Researcher: What surface does this minibinder cover on its target, a bacterial BrnT family toxin?

The target sequence: MSELAFDWDDQKAKVNKRKHGISFVEAQTVFYDENARLRYDSDHSLDEERYILLGISSSLNLLVVCHIYREQDGIVRIISARKATKQEVKQYRSFSL

The starting binder: MKKLKDLSDEEVYELAEKLVDEFSKGEDIPLAVFLLEAAKLMKENGYPDGAYPRLVRIYEKRQQ

The two are predicted to dock like this:
């Protein structure tokens, strides 16, 4: 079974942990939520296309994880992660049916 | 070898399912894992770059 490969900028991971309280190690576990929702991030796709994953982490937090996919080596690069807002919680629950 | 741009959305979806199903031996896998593995497998099987953006667009519409 293939496993996903992740990386990130260590500086961004530290900033994200300080700002949002979420490690990128936890954020990568969201990719394994079978009920996660994925969309293209048209507002922030400047130089590379960015994607938003909404799902539950291994720590049972509902997170919003921004990432890009590097086609060259197949690595998922995590850009940011934060807890879902109340509206995003409602979105997640309504689409789980 | 075919280019993904020459395939319809349905054909891309079916290719993704075929490639991942053979690999997963296929019980439920998370959507994000499915799309990322499909993109990787498509590249390994001679399809050009751009699979992940295309797959996300297809599945985004299906989620609605």
């Amino acid at each position: 079974m293939s496993e996903l490969a992740f990386d990130w900028d260590d500086q961004k991971a530290k900033v994200n942990k300080r700002k949002h309280g979420i490690s990128f190690v936890e954020a990568q576990t969201v990719f394994y939520d079978e009920n996660a929702r994925l969309r293209y991030d048209s507002d922030h796709s400047l130089d590379e296309e960015r994607y938003i994953l909404l799902g539950i982490s291994s720590s049972l937090n509902l997170l919003v994880v921004c990432h890009i996919y590097r086609e060259q080596d197949g690595i998922v690069r995590i850009i940011s992660a934060r807890k879902a807002t109340k509206q995003e919680v409602k979105q997640y629950r309504s689409f789980s049916l | 070898m075919k280019k993904l741009k020459d395939l319809s959305d349905e054909e891309v979806y079916e290719l993704a399912e075929k490639l991942v199903d053979e690999f997963s031996k296929g019980e439920d896998i998370p959507l994000a894992v499915f799309l990322l593995e499909a993109a990787k497998l498509m590249k390994e099987n001679g399809y050009p770059d751009g699979a992940y953006p295309r797959l996300v667009r297809i599945y985004e519409k299906r989620q609605q």

Modeller: It covers several strands, a short stretch of helix and nearby loops. The binder's second and third helices lie across a hydrophobic patch that includes target Phe31, Leu38, Tyr51 and Tyr69, bordered by Arg37, Arg39 and Glu71. All structures and binding outcomes here are computed, not measured.

Researcher: The first design combines K43N and Y52V. Binder Lys43 hydrogen-bonds to the target's Glu71 backbone, while Tyr52 rests against target Leu38, Tyr51 and Tyr69 and hydrogen-bonds to His67. My colleague expects poorer binding. Do you agree?

Modeller: Yes, predicted binding is far poorer, so the starting binder remains the working design. No reliable pose emerges. Both shorter side chains probably fall short of their partners, though their effects can't be separated.

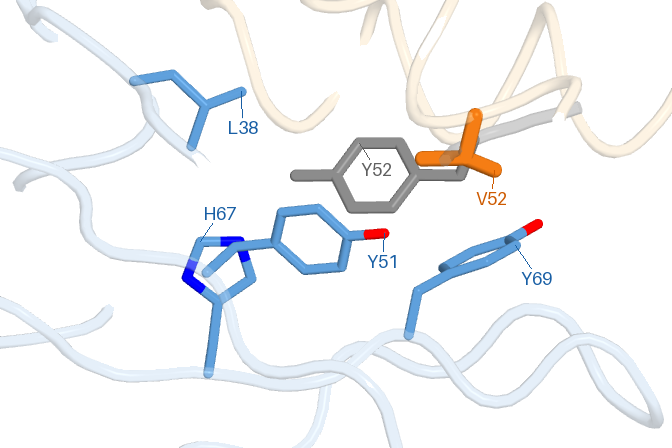
Y52V laid onto the earlier pose, with the old side chain gray, the new one orange, and target Leu38, Tyr51, His67 and Tyr69 blue. In every panel, a dashed line is a polar contact in that particular model; the text follows the consensus of the predictions, so the two can differ.

Researcher: Binder Phe23 lies against target Met1 and Ser2, and binder Glu37 grazes Ser2, Glu3 and Leu4. Does F23Y with E37I make the association less stable?

Modeller: No, predicted stability is about the same, and neither mutation is kept. Tyr23 adds a hydrogen bond to the target's Ser2 backbone, Ile37 only brushes Leu4, and binder Lys43 gains contact with target Gln72. These peripheral contacts may be worth little.

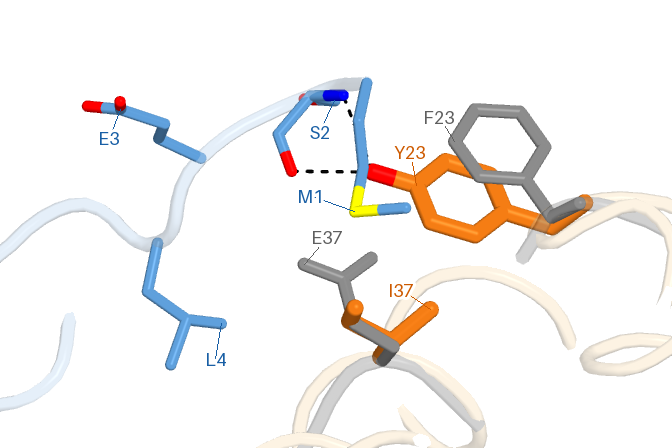
F23Y and E37I beside target Met1, Ser2, Glu3 and Leu4.

Researcher: Binder Ala38 has no consistent target contact, and Pro53 skims target Glu49, Tyr51 and Glu71. Is A38G with P53A worth synthesizing for tighter binding?

Modeller: Likely so. Predicted binding improves, and this becomes the working design. Gly38 stays out of contact, and Ala53 skims target Glu49 and Tyr51. Binder Glu37 gains packing against target Leu4, while Val56 and Gln63 lose theirs against target Leu38 and Arg37, respectively. The contacts don't clearly explain the gain.

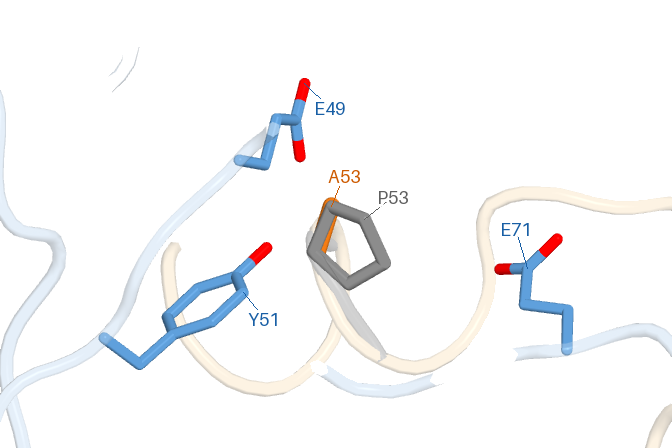
P53A near target Glu49, Tyr51 and Glu71.

Researcher: The backbone of binder Ala51 hydrogen-bonds to target Glu71. Does A51G improve complementarity?

Modeller: No, modelled binding is essentially unchanged, so alanine stays. Gly51 only grazes Glu71, and binder Asp49 no longer sits close to that like charge. Relief of repulsion may offset the lost bond.

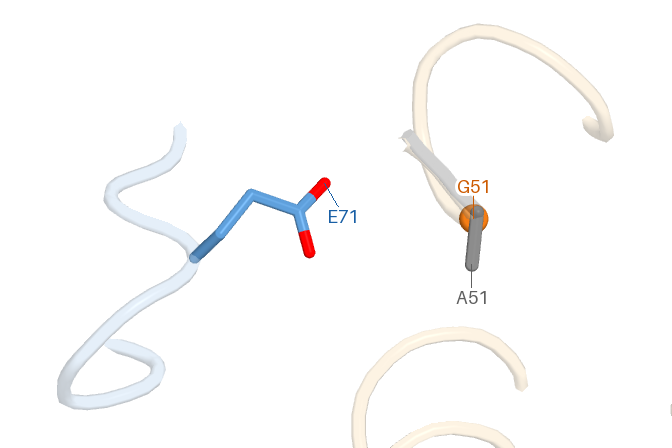
A51G beside target Glu71.

Researcher: In the second helix, binder Ala32 meets target Phe31 and Leu53, and Leu36 nestles among target Leu4, Phe31, Tyr69 and Val76. Do A32Y and L36Y make the binder stickier?

Modeller: No, it is predicted to be far less sticky, and both are dropped. There is no dependable bound arrangement. Two bulky rings probably overfill this snug patch, although either alone might be responsible.

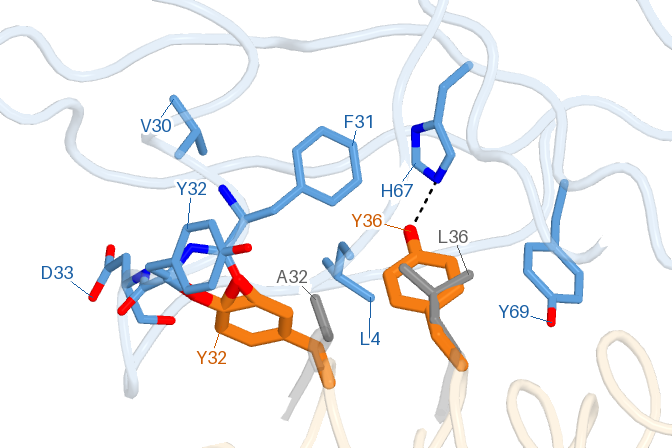
A32Y and L36Y with target residues including Leu4, Phe31, Tyr32 and Tyr69.

Researcher: Binder Met42, also in the second helix, makes no lasting contact with the target. My colleague thinks M42K binds more poorly. Is that so?

Modeller: Yes, far more poorly in the prediction, so methionine stays. The binder's placement becomes uncertain. Direct contacts don't explain this, but methionine may support the binder's own core, where a charge would be costly.

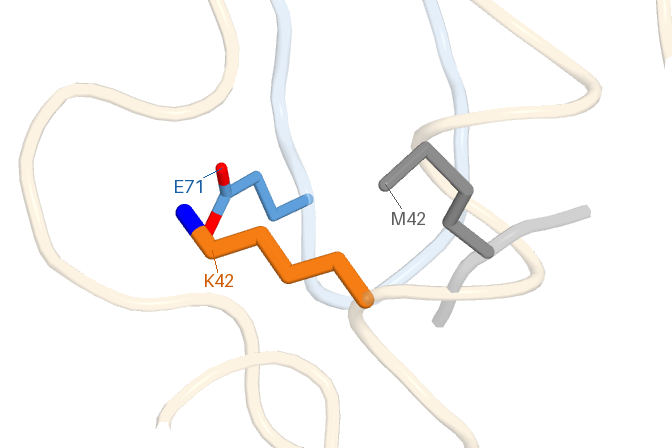
M42K laid onto the earlier pose, with target Glu71.

Researcher: Binder Glu60, in the third helix, lies against target Arg39 and hydrogen-bonds to the Tyr40 backbone. Does E60H destabilize the association?

Modeller: Yes, the computed association is less stable, and Glu60 is retained. His60 still meets Arg39 but bonds to the target's Leu38 backbone instead, and binder Val56 regains contact with Leu38. Histidine probably can't replace a carboxylate that both complements arginine and reaches Tyr40.

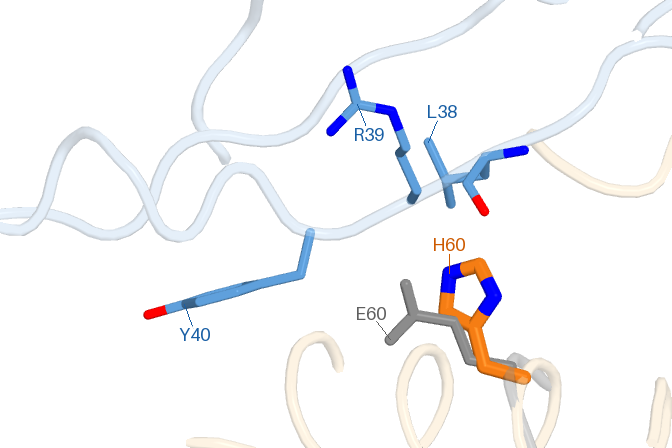
E60H beside target Leu38, Arg39 and Tyr40.

Researcher: Binder Leu35 brushes target Leu38, and Asp49, in a binder loop, sits near the like charge of target Glu71. Would L35I with D49Y be worth making for tighter binding?

Modeller: No, it is expected to bind far worse, so the working design stands. No trustworthy pose shows why. Branched isoleucine may disturb the helix, or tyrosine may suit the loop poorly, outweighing any relief of repulsion.

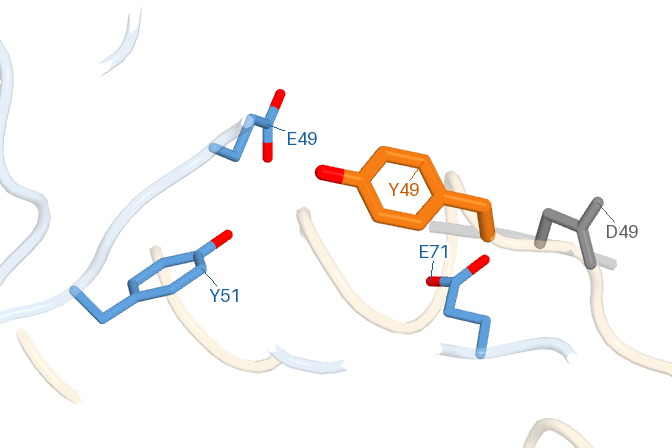
D49Y laid onto the earlier pose, near target Glu49, Tyr51 and Glu71.

Researcher: D49T with A51I replaces that same aspartate and the alanine whose backbone bonds to target Glu71. Does the pair improve the fit?

Modeller: No, predicted binding worsens, and neither is adopted. Thr49 lightly touches Glu71, Ile51 keeps the backbone bond, and binder Val56 picks up target Leu38. Nothing there explains the loss, so the cost may lie in the shape of the turn into the third helix.

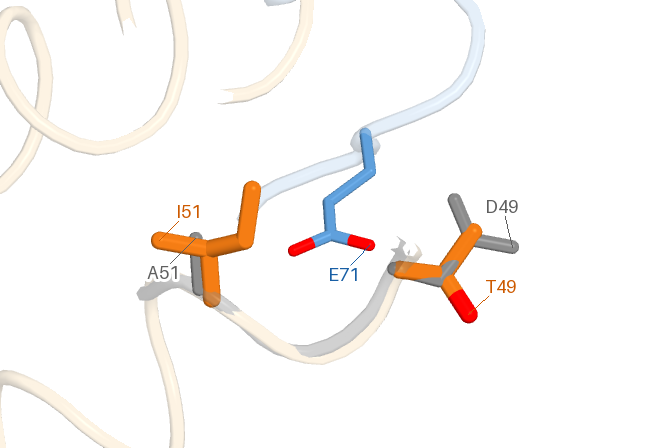
D49T and A51I beside target Glu71.

Researcher: Back to binder Leu36, among target Leu4, Phe31, Tyr69 and Val76. Does L36I make it stickier?

Modeller: No, it is modelled as about equally sticky, so leucine stays. Ile36 keeps the same partners. Binder Lys40 gains target Tyr69 and Gly74, and Val56 gains target Leu38, while Ala51 loses its bond to target Glu71. The pocket seems to accept either aliphatic shape at this size.

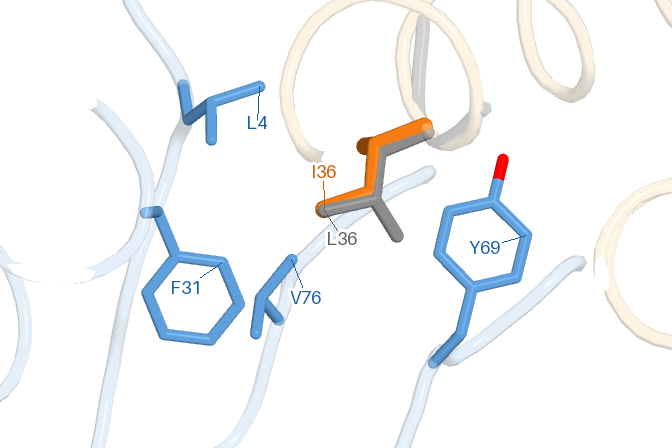
L36I among target Leu4, Phe31, Tyr69 and Val76.

Researcher: Binder Val33 touches target Leu4 and Tyr32, and Lys43 lies along target Glu71, bonding to its backbone. My colleague suspects V33N with K43V weakens binding. What is your view?

Modeller: The prediction agrees, by a large margin, and both are discarded. The binder finds no convincing placement. Asparagine puts a polar group against a hydrophobic surface, and valine can't make lysine's hydrogen bond, so either could contribute.

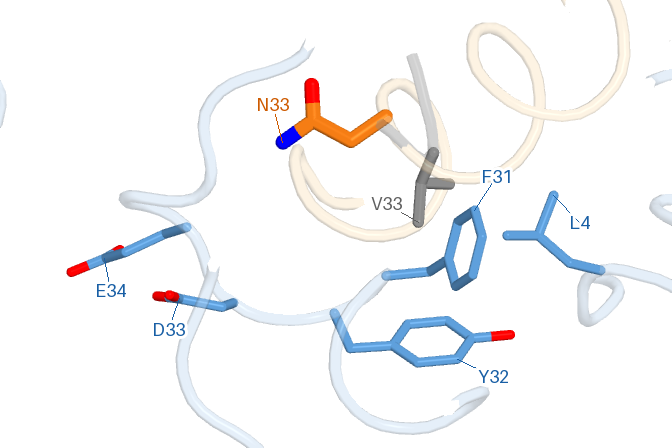
V33N laid onto the earlier pose, near target Leu4, Phe31, Tyr32, Asp33 and Glu34.

Researcher: In the working design, Phe23 rests on target Ser2, and Gln63 has no regular partner. Does F23Y with Q63R make the complex less stable?

Modeller: No, computed stability is similar, and the working design is unchanged. Tyr23 keeps the Ser2 contact, while Arg63 comes near target Arg37. Those like charges may be tolerated because the binder's end is exposed and mobile.

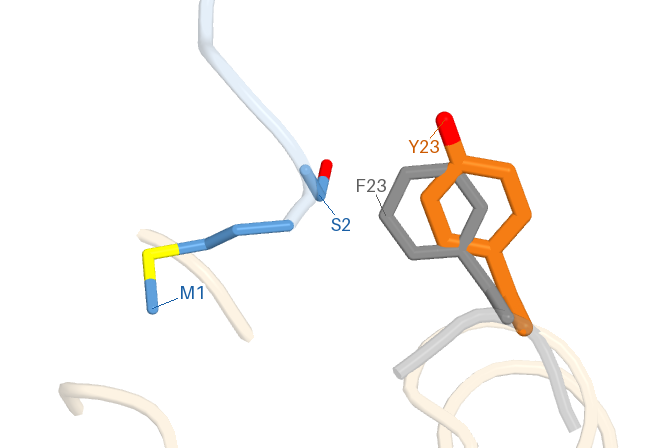
F23Y beside target Met1 and Ser2.

Researcher: Binder Val56 sits against target Tyr51. Is V56I worth synthesizing if I want a tighter binder?

Modeller: No, it is predicted to bind worse, so valine stays. Ile56 reaches target Arg39 as well, and binder Gln63 meets Arg37. However, binder Ala32 loses target Leu53, and binder Tyr52 and Tyr59 both lose target Leu38. The extra bulk may prop the neighbouring surfaces apart.

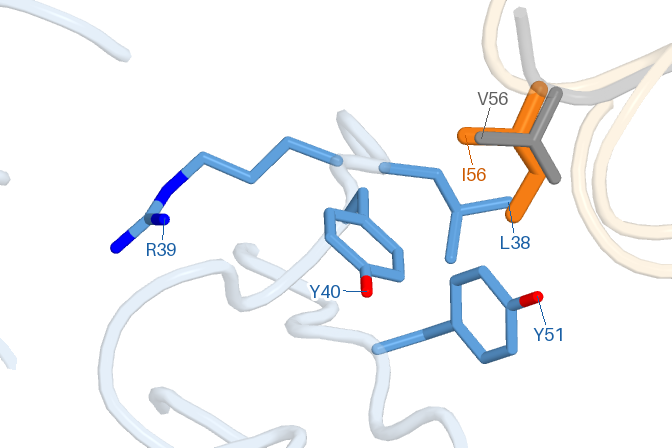
V56I among target Leu38, Arg39, Tyr40 and Tyr51.

Researcher: Binder Tyr59 leans on target Leu38, and Glu60 engages target Arg39 and the Tyr40 backbone. Do Y59W and E60D improve complementarity?

Modeller: No, modelled binding worsens, and neither is kept. The pose shifts, with Trp59 meeting target Glu34 and bonding to the Ala36 backbone, while Asp60 only skims Leu38. Binder Leu31 gains packing and a backbone bond with target Phe31, but binder Asp28 nears the like-charged Glu34. Binder Phe23, Ala32 and Val33 lose target Ser2, Leu53 and Leu4, respectively. The larger ring, the shorter acid or both may displace the binder.

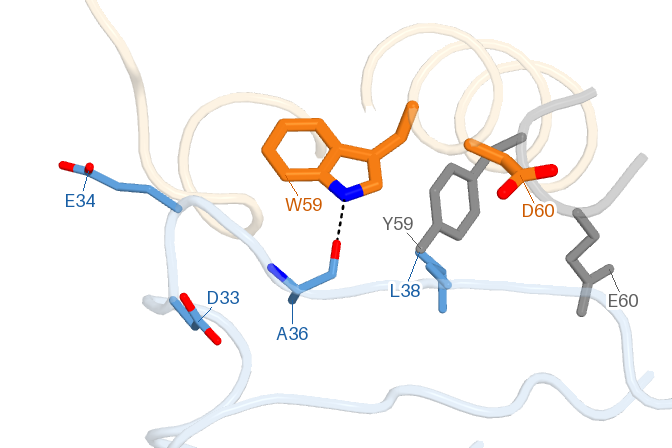
Y59W and E60D, with the old binder laid onto the new pose, near target Asp33, Glu34, Ala36 and Leu38.

Researcher: Binder Leu31 grazes target Ala36, and Lys43 holds the target's Glu71 backbone. Is the binder stickier with L31F and K43A?

Modeller: No, it is predicted to be less sticky, so both are left behind. The pose is too uncertain to assign contacts. Losing lysine's hydrogen bond is a plausible cause, but the larger ring could also matter.

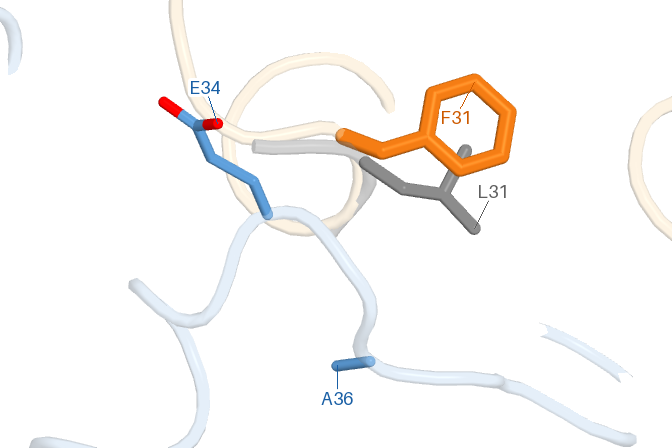
L31F near target Glu34 and Ala36.

Researcher: E60K replaces the binder glutamate at target Arg39 and Tyr40. My colleague expects weaker binding. Does that hold?

Modeller: Yes, predicted binding is weaker, and glutamate stays. No reliable pose results. Lysine would face a positive arginine and couldn't accept the backbone hydrogen bond. Along with the histidine and aspartate designs, this suggests that both charge and reach matter.

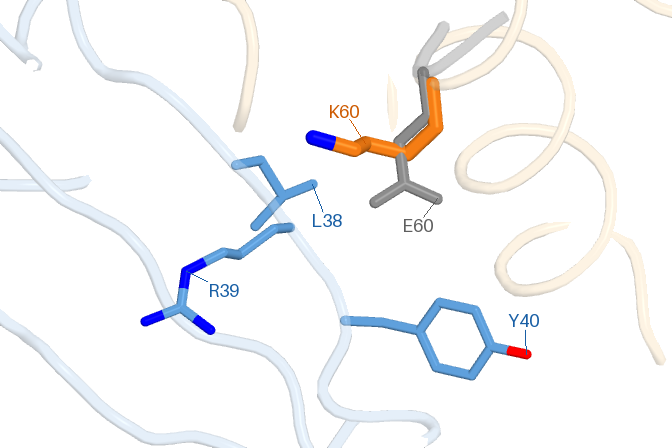
E60K beside target Leu38, Arg39 and Tyr40.

Researcher: Binder Phe23 touches target Ser2, while Pro48, in a binder loop, has no persistent target contact. Does F23Y with P48D destabilize the association?

Modeller: No, the computed association is more stable, and both mutations enter the working design. Tyr23 still touches Ser2, Asp48 finds no regular partner, and binder Ala51 loses its bond to target Glu71, so contacts don't explain the gain. The earlier F23Y pairs were neutral, which hints at a loop effect, but neither mutation is tested alone.

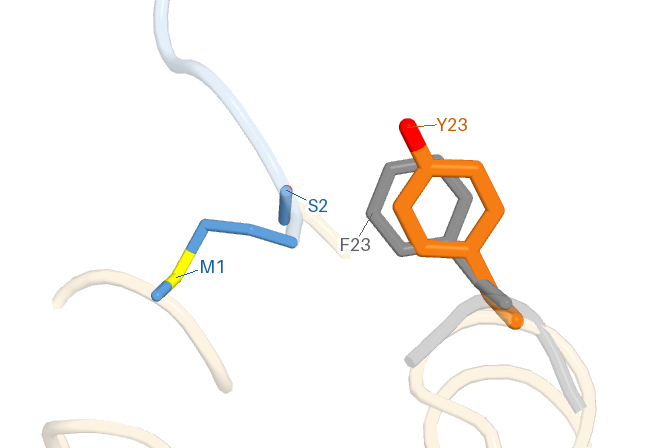
F23Y with target Met1 and Ser2.

Researcher: Binder Leu31 now brushes target Ala36 and Leu38. Is L31I worth making for tighter binding?

Modeller: Likely so. Predicted binding improves, and the mutation is kept. Ile31 itself only grazes Ala36, but binder Pro30 gains contact with target Asp33, and Gln63 hydrogen-bonds to target Arg37. The benefit may be indirect, through how the binder settles onto the surface.

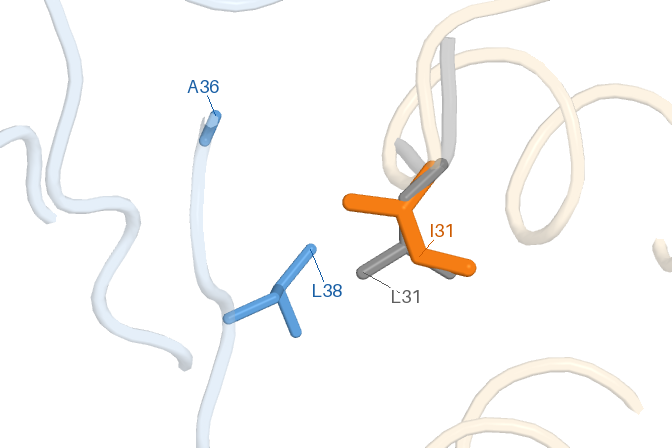
L31I near target Ala36 and Leu38.

Researcher: Which design is best overall?

Modeller: The one carrying F23Y, L31I, A38G, P48D and P53A. Its predicted binding is far better than the starting binder's, and its interface is modelled with confidence.

Its sequence: MKKLKDLSDEEVYELAEKLVDEYSKGEDIPIAVFLLEGAKLMKENGYDDGAYARLVRIYEKRQQ

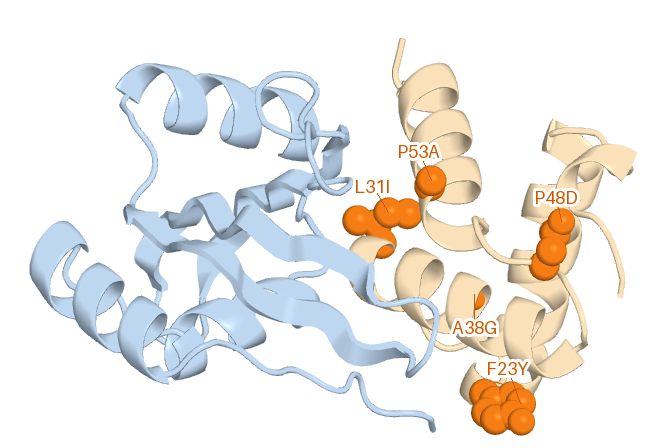
The final complex, with the target pale blue, the binder pale orange and side chains that differ from the start as orange spheres.

Researcher: So what does this target want from a binder?

Modeller: The predictions favor a compact hydrophobic face on the binder's second helix: small Ala32 against target Phe31 and Leu53, Val33 against target Tyr32, and leucine or isoleucine at 36 among target Leu4, Phe31, Tyr69 and Val76. On the third helix, they favor Tyr52 bonding to target His67, a valine-sized residue at 56 against target Tyr51, Tyr59 over target Leu38, and glutamate at 60 reaching target Arg39 and the Tyr40 backbone. Single mutations support the choices at 36, 56 and 60, while the others rest on contacts and paired changes.

They also favor keeping binder Met42 and, less certainly, Lys43 and Asp49. Avoid tyrosines at 32 and 36 together, extra bulk at 56, and lysine at 42 or 60. The predicted gains come from leaving the central contacts in place and adjusting positions at or beyond their edge, as with isoleucine at 31.